The target is a four-helix bundle protein from Flavobacteriaceae, possibly one domain of a longer chain. Its binding site is a mostly helical surface of aromatic and aliphatic side chains, with several basic residues. No binder described here has been made or assayed; structures and binding effects alike are predictions.

Target sequence: MSKLEFIEVFKKRTKKLSIDIILLLNTQKKSPAINVITYQLIKSATSTAANYRASCIARSKKEFYAKMSITAEEADETVFWLEILLDSKLIEEESI

Starting nanobody (VHH): QVQLVESGGGLVQAGGSLRLSCAASGRISNIIAIGWFRQAPGKERDIVAAINLFMGIYYYADSVKGRFTISRDNAKNTVYLQMNSLKPEDTAVYYCNAEFLSDESGELDYSWGQGTQVTVSS

Predicted structure:
């Protein structure tokens, strides 16, 4: 089995999540609340994808865990903003 | 460094359910991702479902979405694959695989379980 298989699926999964979020939010009616949440959500989702990729090329165990910790924080922030949108009824649930 | 033991396979009729278990031991704090793969006779190994333990993000192959659920029990260091609405096409040897950061090299390495047979009859 290729040692890269988990890496490839999670690179694709995080990238797809970022793109799906962008597409969903681009179809929403603009408002001050939606604009603020949109910025935060896109930033955290794309940061998750970018930091995961960065952790995969880390040169040391310490660098890997530092980058992956950042990735985990950004993923949790993405979940938070999605929950805010869903609980406030600004969007309908599609998929997470 | 990381040892995996699968259990829960067996024979089941189409439409039935099985739950596979993958118990992890050893340096489990080093595990980055863990998941299930399957290989039917004469076919390539395919990833079925996986969890990245740091991001909390799940992956499912299209062929199993909505039917299979991967989950974990941190207290038992065990990952489960709940397989519902089984089809004959799901017949395969199911393997647990863990991606972990090697203490020696600092690079990602992989550990496989022994495999468990799942047979779905029509």
């Amino acid at each position: 089995m290729s040692k890269l298989e988990f890496i490839e699926v999670f690179k694709k999964r995080t990238k797809k999540l970022s793109i799906d979020i962008i597409l969903l939010l681009n179809t929403q009616k603009k408002s001050p609340a939606i604009n603020v949440i949109t910025y935060q959500l896109i930033k955290s989702a794309t940061s998750t994808a970018a930091n995961y990729r960065a952790s995969c090329i880390a040169r040391s165990k310490k660098e890997f865990y530092a980058k992956m910790s950042i990735t985990a924080e950004e993923a949790d922030e993405t979940v938070f903003w999605l929950e805010i949108l869903l609980d406030s009824k600004l969007i309908e649930e599609e998929s997470i | 460094q990381v040892q995996l033991v699968e259990s829960g396979g067996g024979l089941v009729q189409a439409g039935g359910s099985l739950r596979l278990s993958c118990a992890a031991s050893g340096r489990i704090s080093n595990i980055i991702a863990i998941g299930w793969f399957r290989q039917a006779p004469g076919k390539e190994r395919d990833i079925v479902a996986a969890i990245n333990l740091f991001m909390g993000i799940y992956y499912y192959a299209d062929s199993v979405k909505g039917r299979f659920t991967i989950s974990r029990d941190n207290a038992k260091n065990t990952v489960y694959l709940q397989m519902n609405s089984l089809k004959p096409e799901d017949t395969a040897v199911y393997y647990c695989n863990a991606e972990f950061l090697s203490d020696e090299s600092g690079e990602l390495d992989y550990s496989w379980g022994q495999g468990t047979q799942v047979t779905v009859s029509s």

Numbering is sequential along each chain, not by an antibody scheme. All mutations are in the binder, and each candidate derives from the best design so far, the incumbent.

## Candidate 1: G106V

G106 in CDR3 grazes target K61. With G106V, the binder is predicted to perform like the incumbent, which stays. Valine packs on target A58 and S60, and binder S102 and D103 gain backbone hydrogen bonds to K61, without evident benefit.

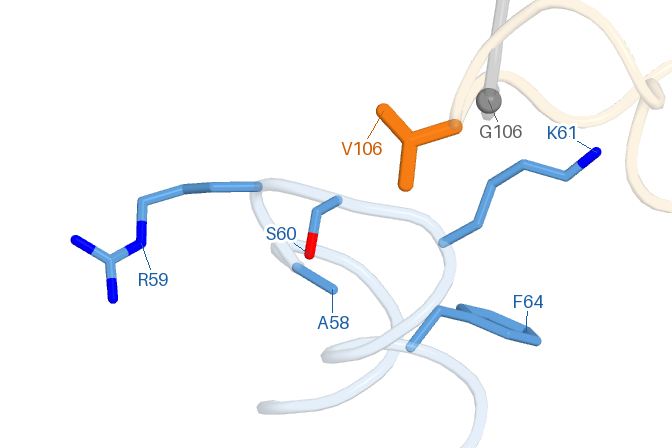
G106V beside target A58, R59, S60 and K61, with the old side chain gray, the new orange and target residues blue. Throughout, dashed lines are the polar contacts of just the one model drawn; the description keeps to bonds found in a majority of the models.

## Candidate 2: I32L and G35D

In CDR1, I32 rests on target F64 and G35 skims target F6. Against the incumbent, this variant loses heavily on predicted affinity. No reliable pose emerges. Aspartate may be too large or polar near F6, but neither mutation is isolated.

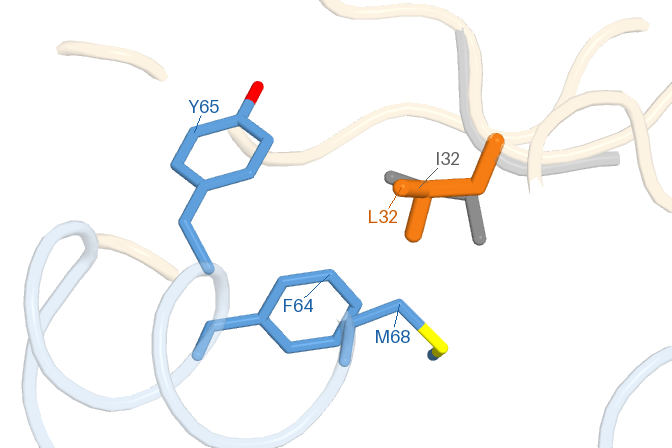
I32L, overlaid on the earlier pose, with target F64, Y65 and M68.

## Candidate 3: N52Q and L108R

N52 in CDR2 contacts target F10, and L108 in CDR3 contacts target I7 and F64. The variant is a keeper, predicted to bind better, and becomes the incumbent. Glutamine adds target Y52, while arginine trades F64 for target C56. Binder M55 loses target F10, and binder L101 loses target K61. Longer reach may help at either mutated position.

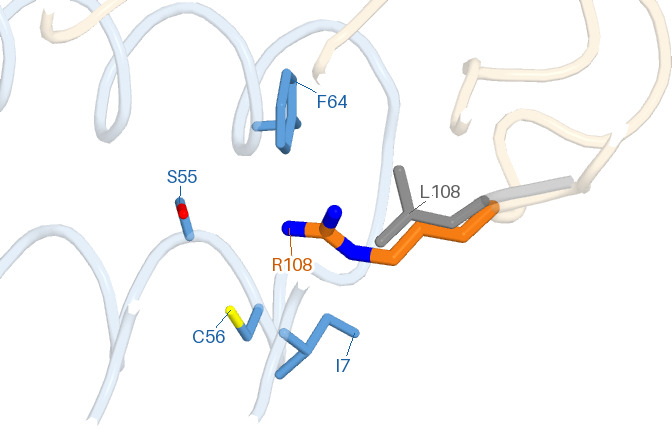
L108R with target I7, S55, C56 and F64.

## Candidate 4: M55I

M55 in CDR2 lies against target T14, Y52, T71 and A75. M55I is expected to leave the binder attached less tightly, and is discarded. Isoleucine gains target A72 but loses T14 and Y52, suggesting that a shorter, branched chain cannot span this patch.

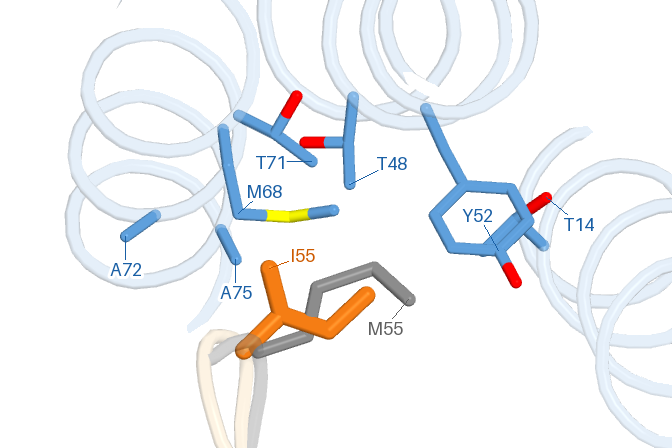
M55I with target T14, Y52, T71, A72 and A75.

## Candidate 5: Q52H

Binder Q52 touches target F10 and Y52. Assessed with Q52H, the binder matches the incumbent in modelled binding, so glutamine stays. Histidine keeps both contacts and adds target M68, and binder M55 regains F10. Either polar side chain apparently suits these aromatic neighbours.

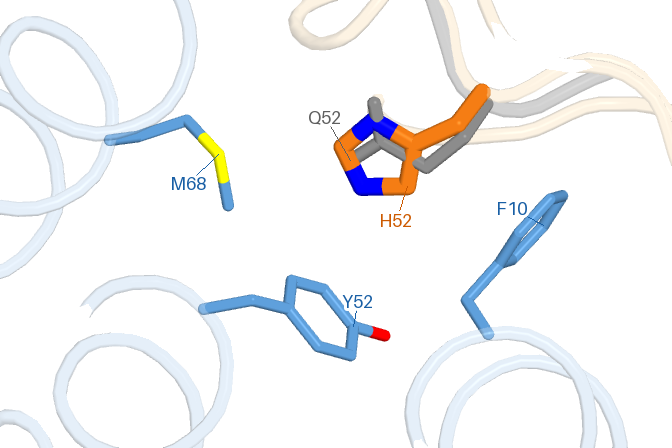
Q52H with target F10, Y52 and M68.

## Candidate 6: F54R and L101I

F54 in CDR2 and L101 in CDR3 both meet target F64 and Y65, and F54 also meets target M68. Against the incumbent, the pair loses on computed affinity. Arginine gives up F64, and isoleucine swaps Y65 for target K61. Either could leave the aromatic patch less well covered.

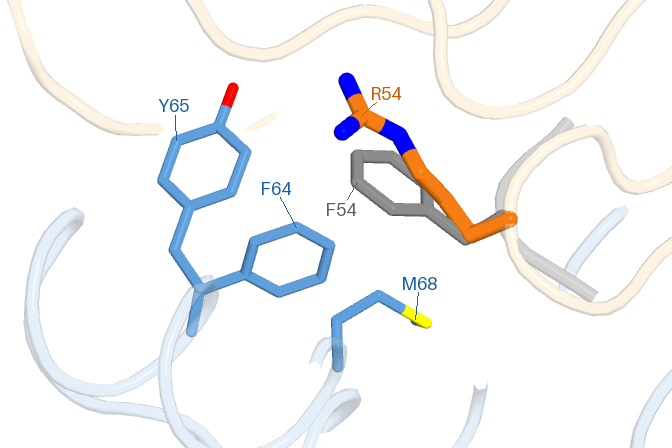
F54R with target F64, Y65 and M68.

## Candidate 7: I51L

I51 in CDR2 only brushes target F10. The I51L variant brings no predicted gain or loss and is not retained. Leucine is equally peripheral, which probably explains the tie.

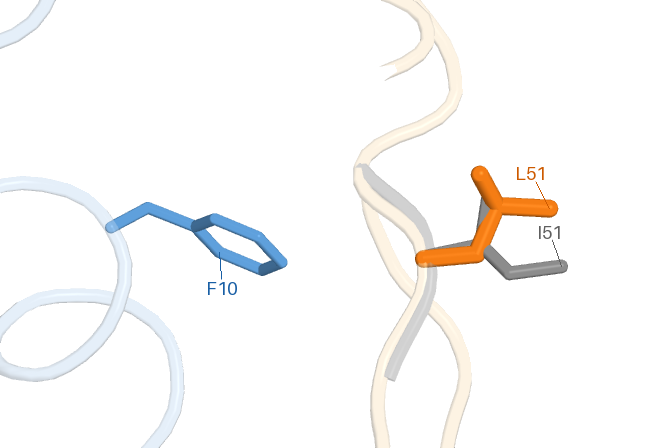
I51L with target F10.

## Candidate 8: I51V and Y58W

In CDR2, I51 scarcely reaches target F10, and Y58 makes a backbone hydrogen bond to target R13. The mutations are expected to leave binding about as tight, and the incumbent stands. Both contacts persist, consistent with a backbone bond depending little on its side chain.

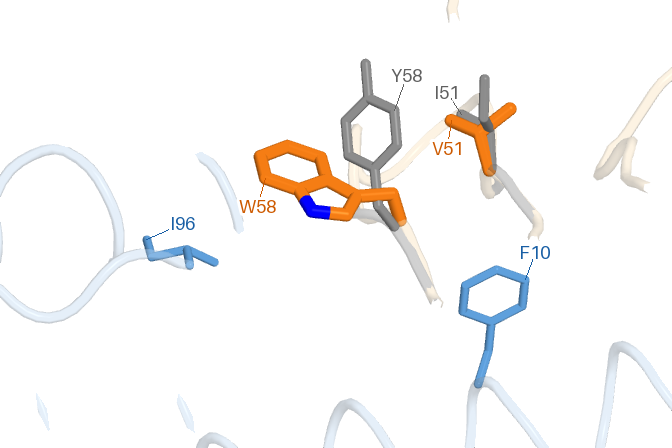
Y58W and I51V with target F10 and I96.

## Candidate 9: F54S and R108S

Binder F54 covers target F64, Y65 and M68, while binder R108 meets target I7 and C56. With both serines, the binder is predicted to underperform the incumbent by far. It cannot be placed confidently. Shrinking two large side chains plausibly removes too much packing, though their shares are unknown.

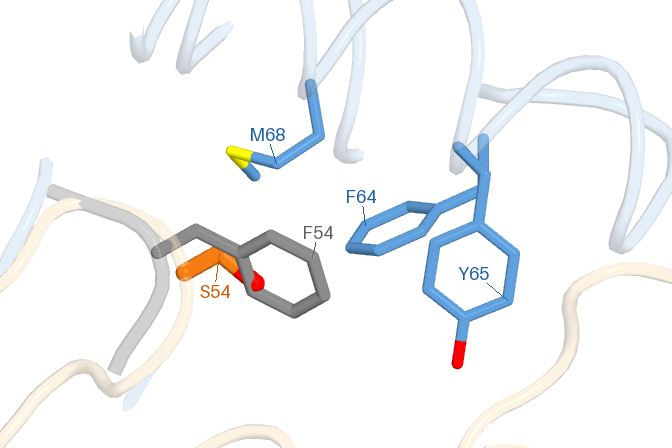
F54S with target F64, Y65 and M68.

## Candidate 10: I57M

I57 in CDR2 packs against target F10. Against the incumbent, I57M wins on predicted affinity and is carried forward. Methionine keeps F10 and adds target R13 and T14. Its flexible, unbranched chain probably follows the helix surface better, reaching the nonpolar parts of those residues.

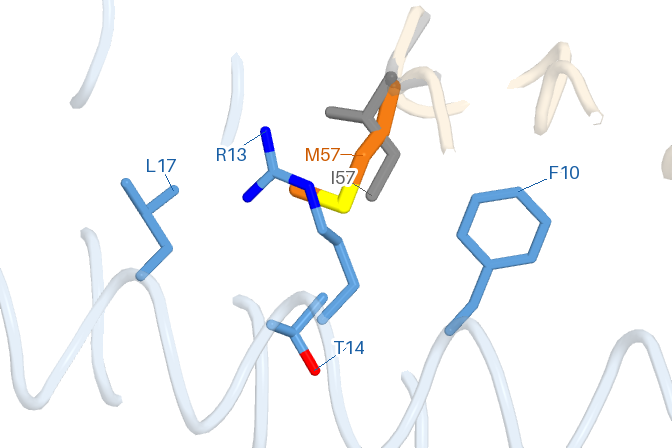
I57M with target F10, R13, T14 and L17.

## Candidate 11: G35L and S102Y

Binder G35 lightly contacts target F6, as S102 in CDR3 does target K61. The variant is dropped, with far worse predicted binding. Its pose is uncertain, so contacts offer no explanation, although leucine may overfill the space at glycine's position.

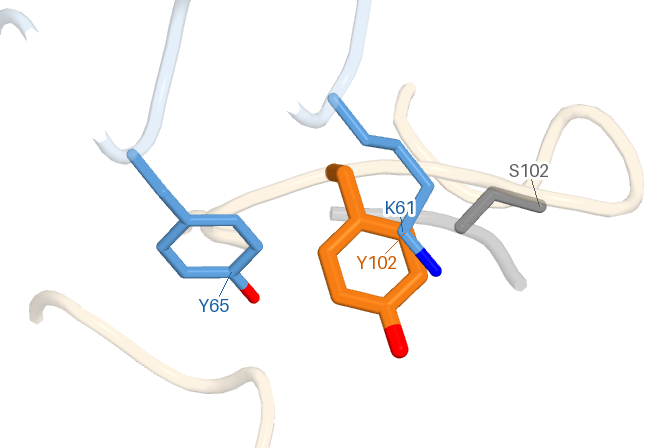
S102Y, overlaid on the earlier pose, with target K61 and Y65.

## Candidate 12: S102Q

Binder S102 sits just within reach of target K61. S102Q is expected to leave binding essentially unchanged, so serine remains. Glutamine also only grazes K61, and its extra length seems to go unused.

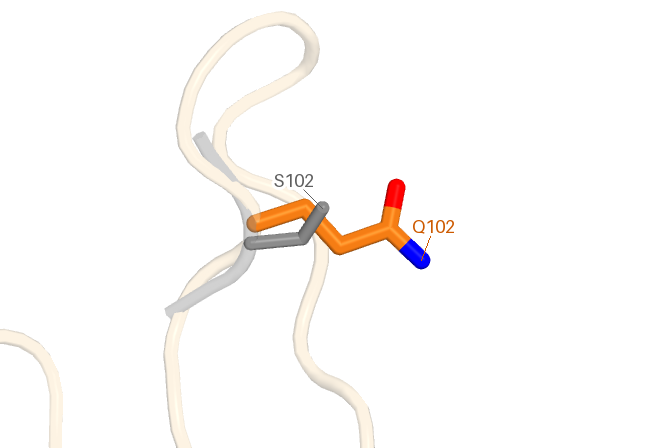
S102Q, with no target residue close enough to draw.

## Candidate 13: G56N and G106V

G56 in CDR2 has no steady target contact, and binder G106 brushes target K61. Assessed with both mutations, the binder outperforms the incumbent in modelled binding and replaces it.

Valine lies along target loop residues A58, R59 and S60, while asparagine finds no consistent partner. Binder S102 and D103 gain backbone hydrogen bonds to K61, although D103 loses its salt bridge there and binder R108 leaves target C56. Because G106V alone ties in candidate 1, the gain could reflect G56N, the pairing or the intervening mutations.

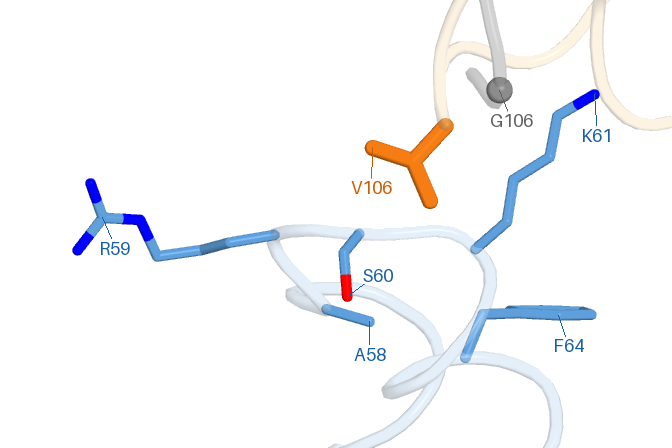
G106V with target A58, R59, S60, K61 and F64.

## Candidate 14: Y110S

Y110 in CDR3 packs on target K3 and F6 and hydrogen-bonds to the K3 backbone. Against the incumbent, Y110S loses on predicted affinity. Serine merely skims target S2, and is probably too short to replace either the ring's packing or its hydroxyl's bond.

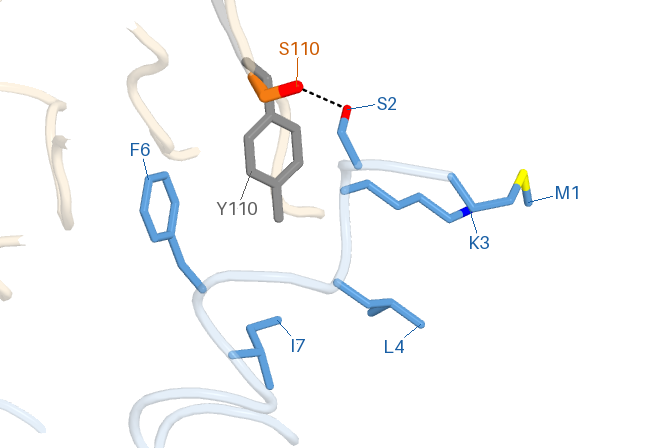
Y110S with target S2, K3, F6 and I7.

## Candidate 15: L101I and S102Y

Binder L101 contacts target K61, F64 and Y65, and binder S102 makes a backbone hydrogen bond to K61. The variant is dropped, as it is predicted to bind worse. Isoleucine retains only F64, and tyrosine loses the hydrogen bond. These losses may outweigh the return of binder D103's salt bridge to K61 and binder R108's contact with target C56.

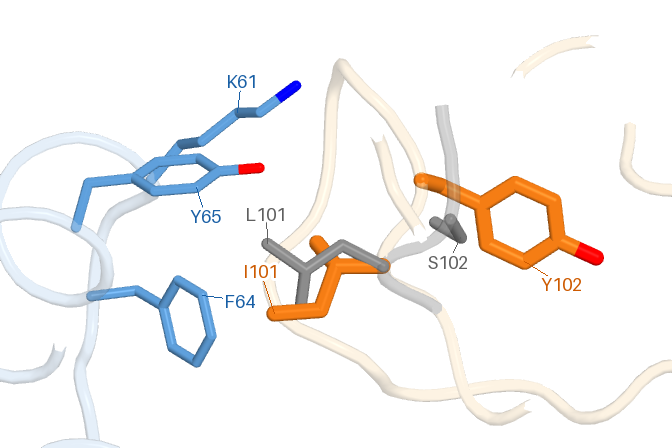
L101I and S102Y with target K61, F64 and Y65.

## Candidate 16: G35R and R108S

Binder G35 hardly touches target F6, and binder R108 rests on target I7. The mutations are expected to leave binding far weaker, and are discarded. No dependable pose results. Crowding at binder position 35, lost packing on I7, or both could be responsible.

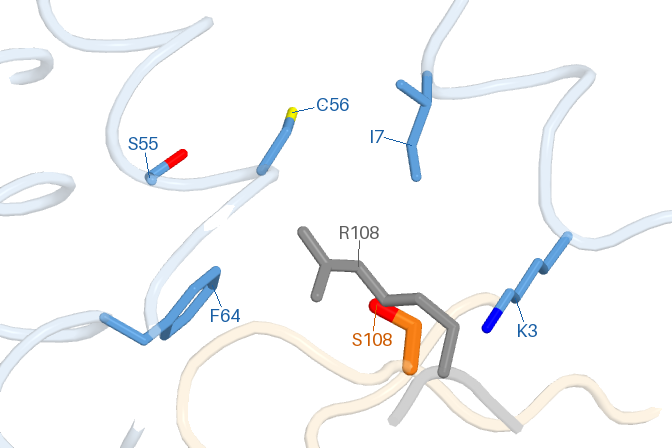
R108S, overlaid on the earlier pose, with target K3, I7, C56 and F64.

## Overall best design

The best design, candidate 13, carries N52Q, G56N, I57M, G106V and L108R. It is predicted to bind far better than the starting nanobody, with a confidently modelled interface.

Final sequence: QVQLVESGGGLVQAGGSLRLSCAASGRISNIIAIGWFRQAPGKERDIVAAIQLFMNMYYYADSVKGRFTISRDNAKNTVYLQMNSLKPEDTAVYYCNAEFLSDESVERDYSWGQGTQVTVSS

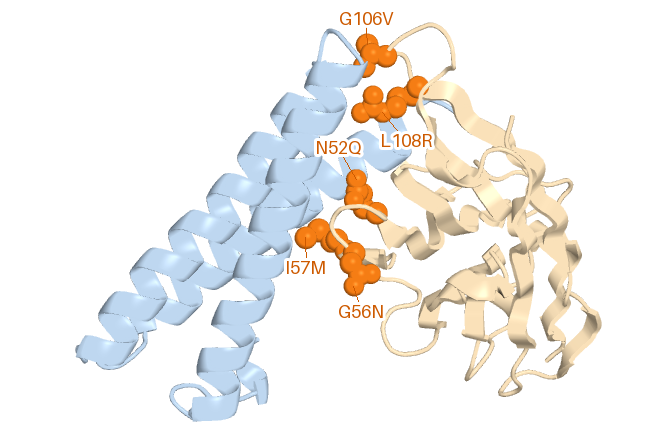
The final complex, with the target pale blue, the binder pale orange and side chains that differ from the start as orange spheres.

The predictions favor broad coverage of the target's aromatic residues. Target F6 is surrounded by binder A33, F37, I47, A50, N97, E99 and Y110, with tyrosine preferred to serine at 110. Around target F10, T14 and Y52, methionine outdoes isoleucine at binder positions 55 and 57, and either glutamine or histidine serves at 52.

Evidence from paired mutations is less direct. It favors aromatic F54 and aliphatic L101 on the binder against target F64, Y65 and M68, a long side chain at binder 108 beside target I7, and binder V106 on the target loop when accompanied by N56. Conservative changes at binder positions 51 and 58 are tolerated without gain.

The predictions discourage shortening the large contact residues or exchanging them for β-branched ones. They also favor keeping binder G35, since every candidate that enlarges it fares far worse, although always alongside a second mutation.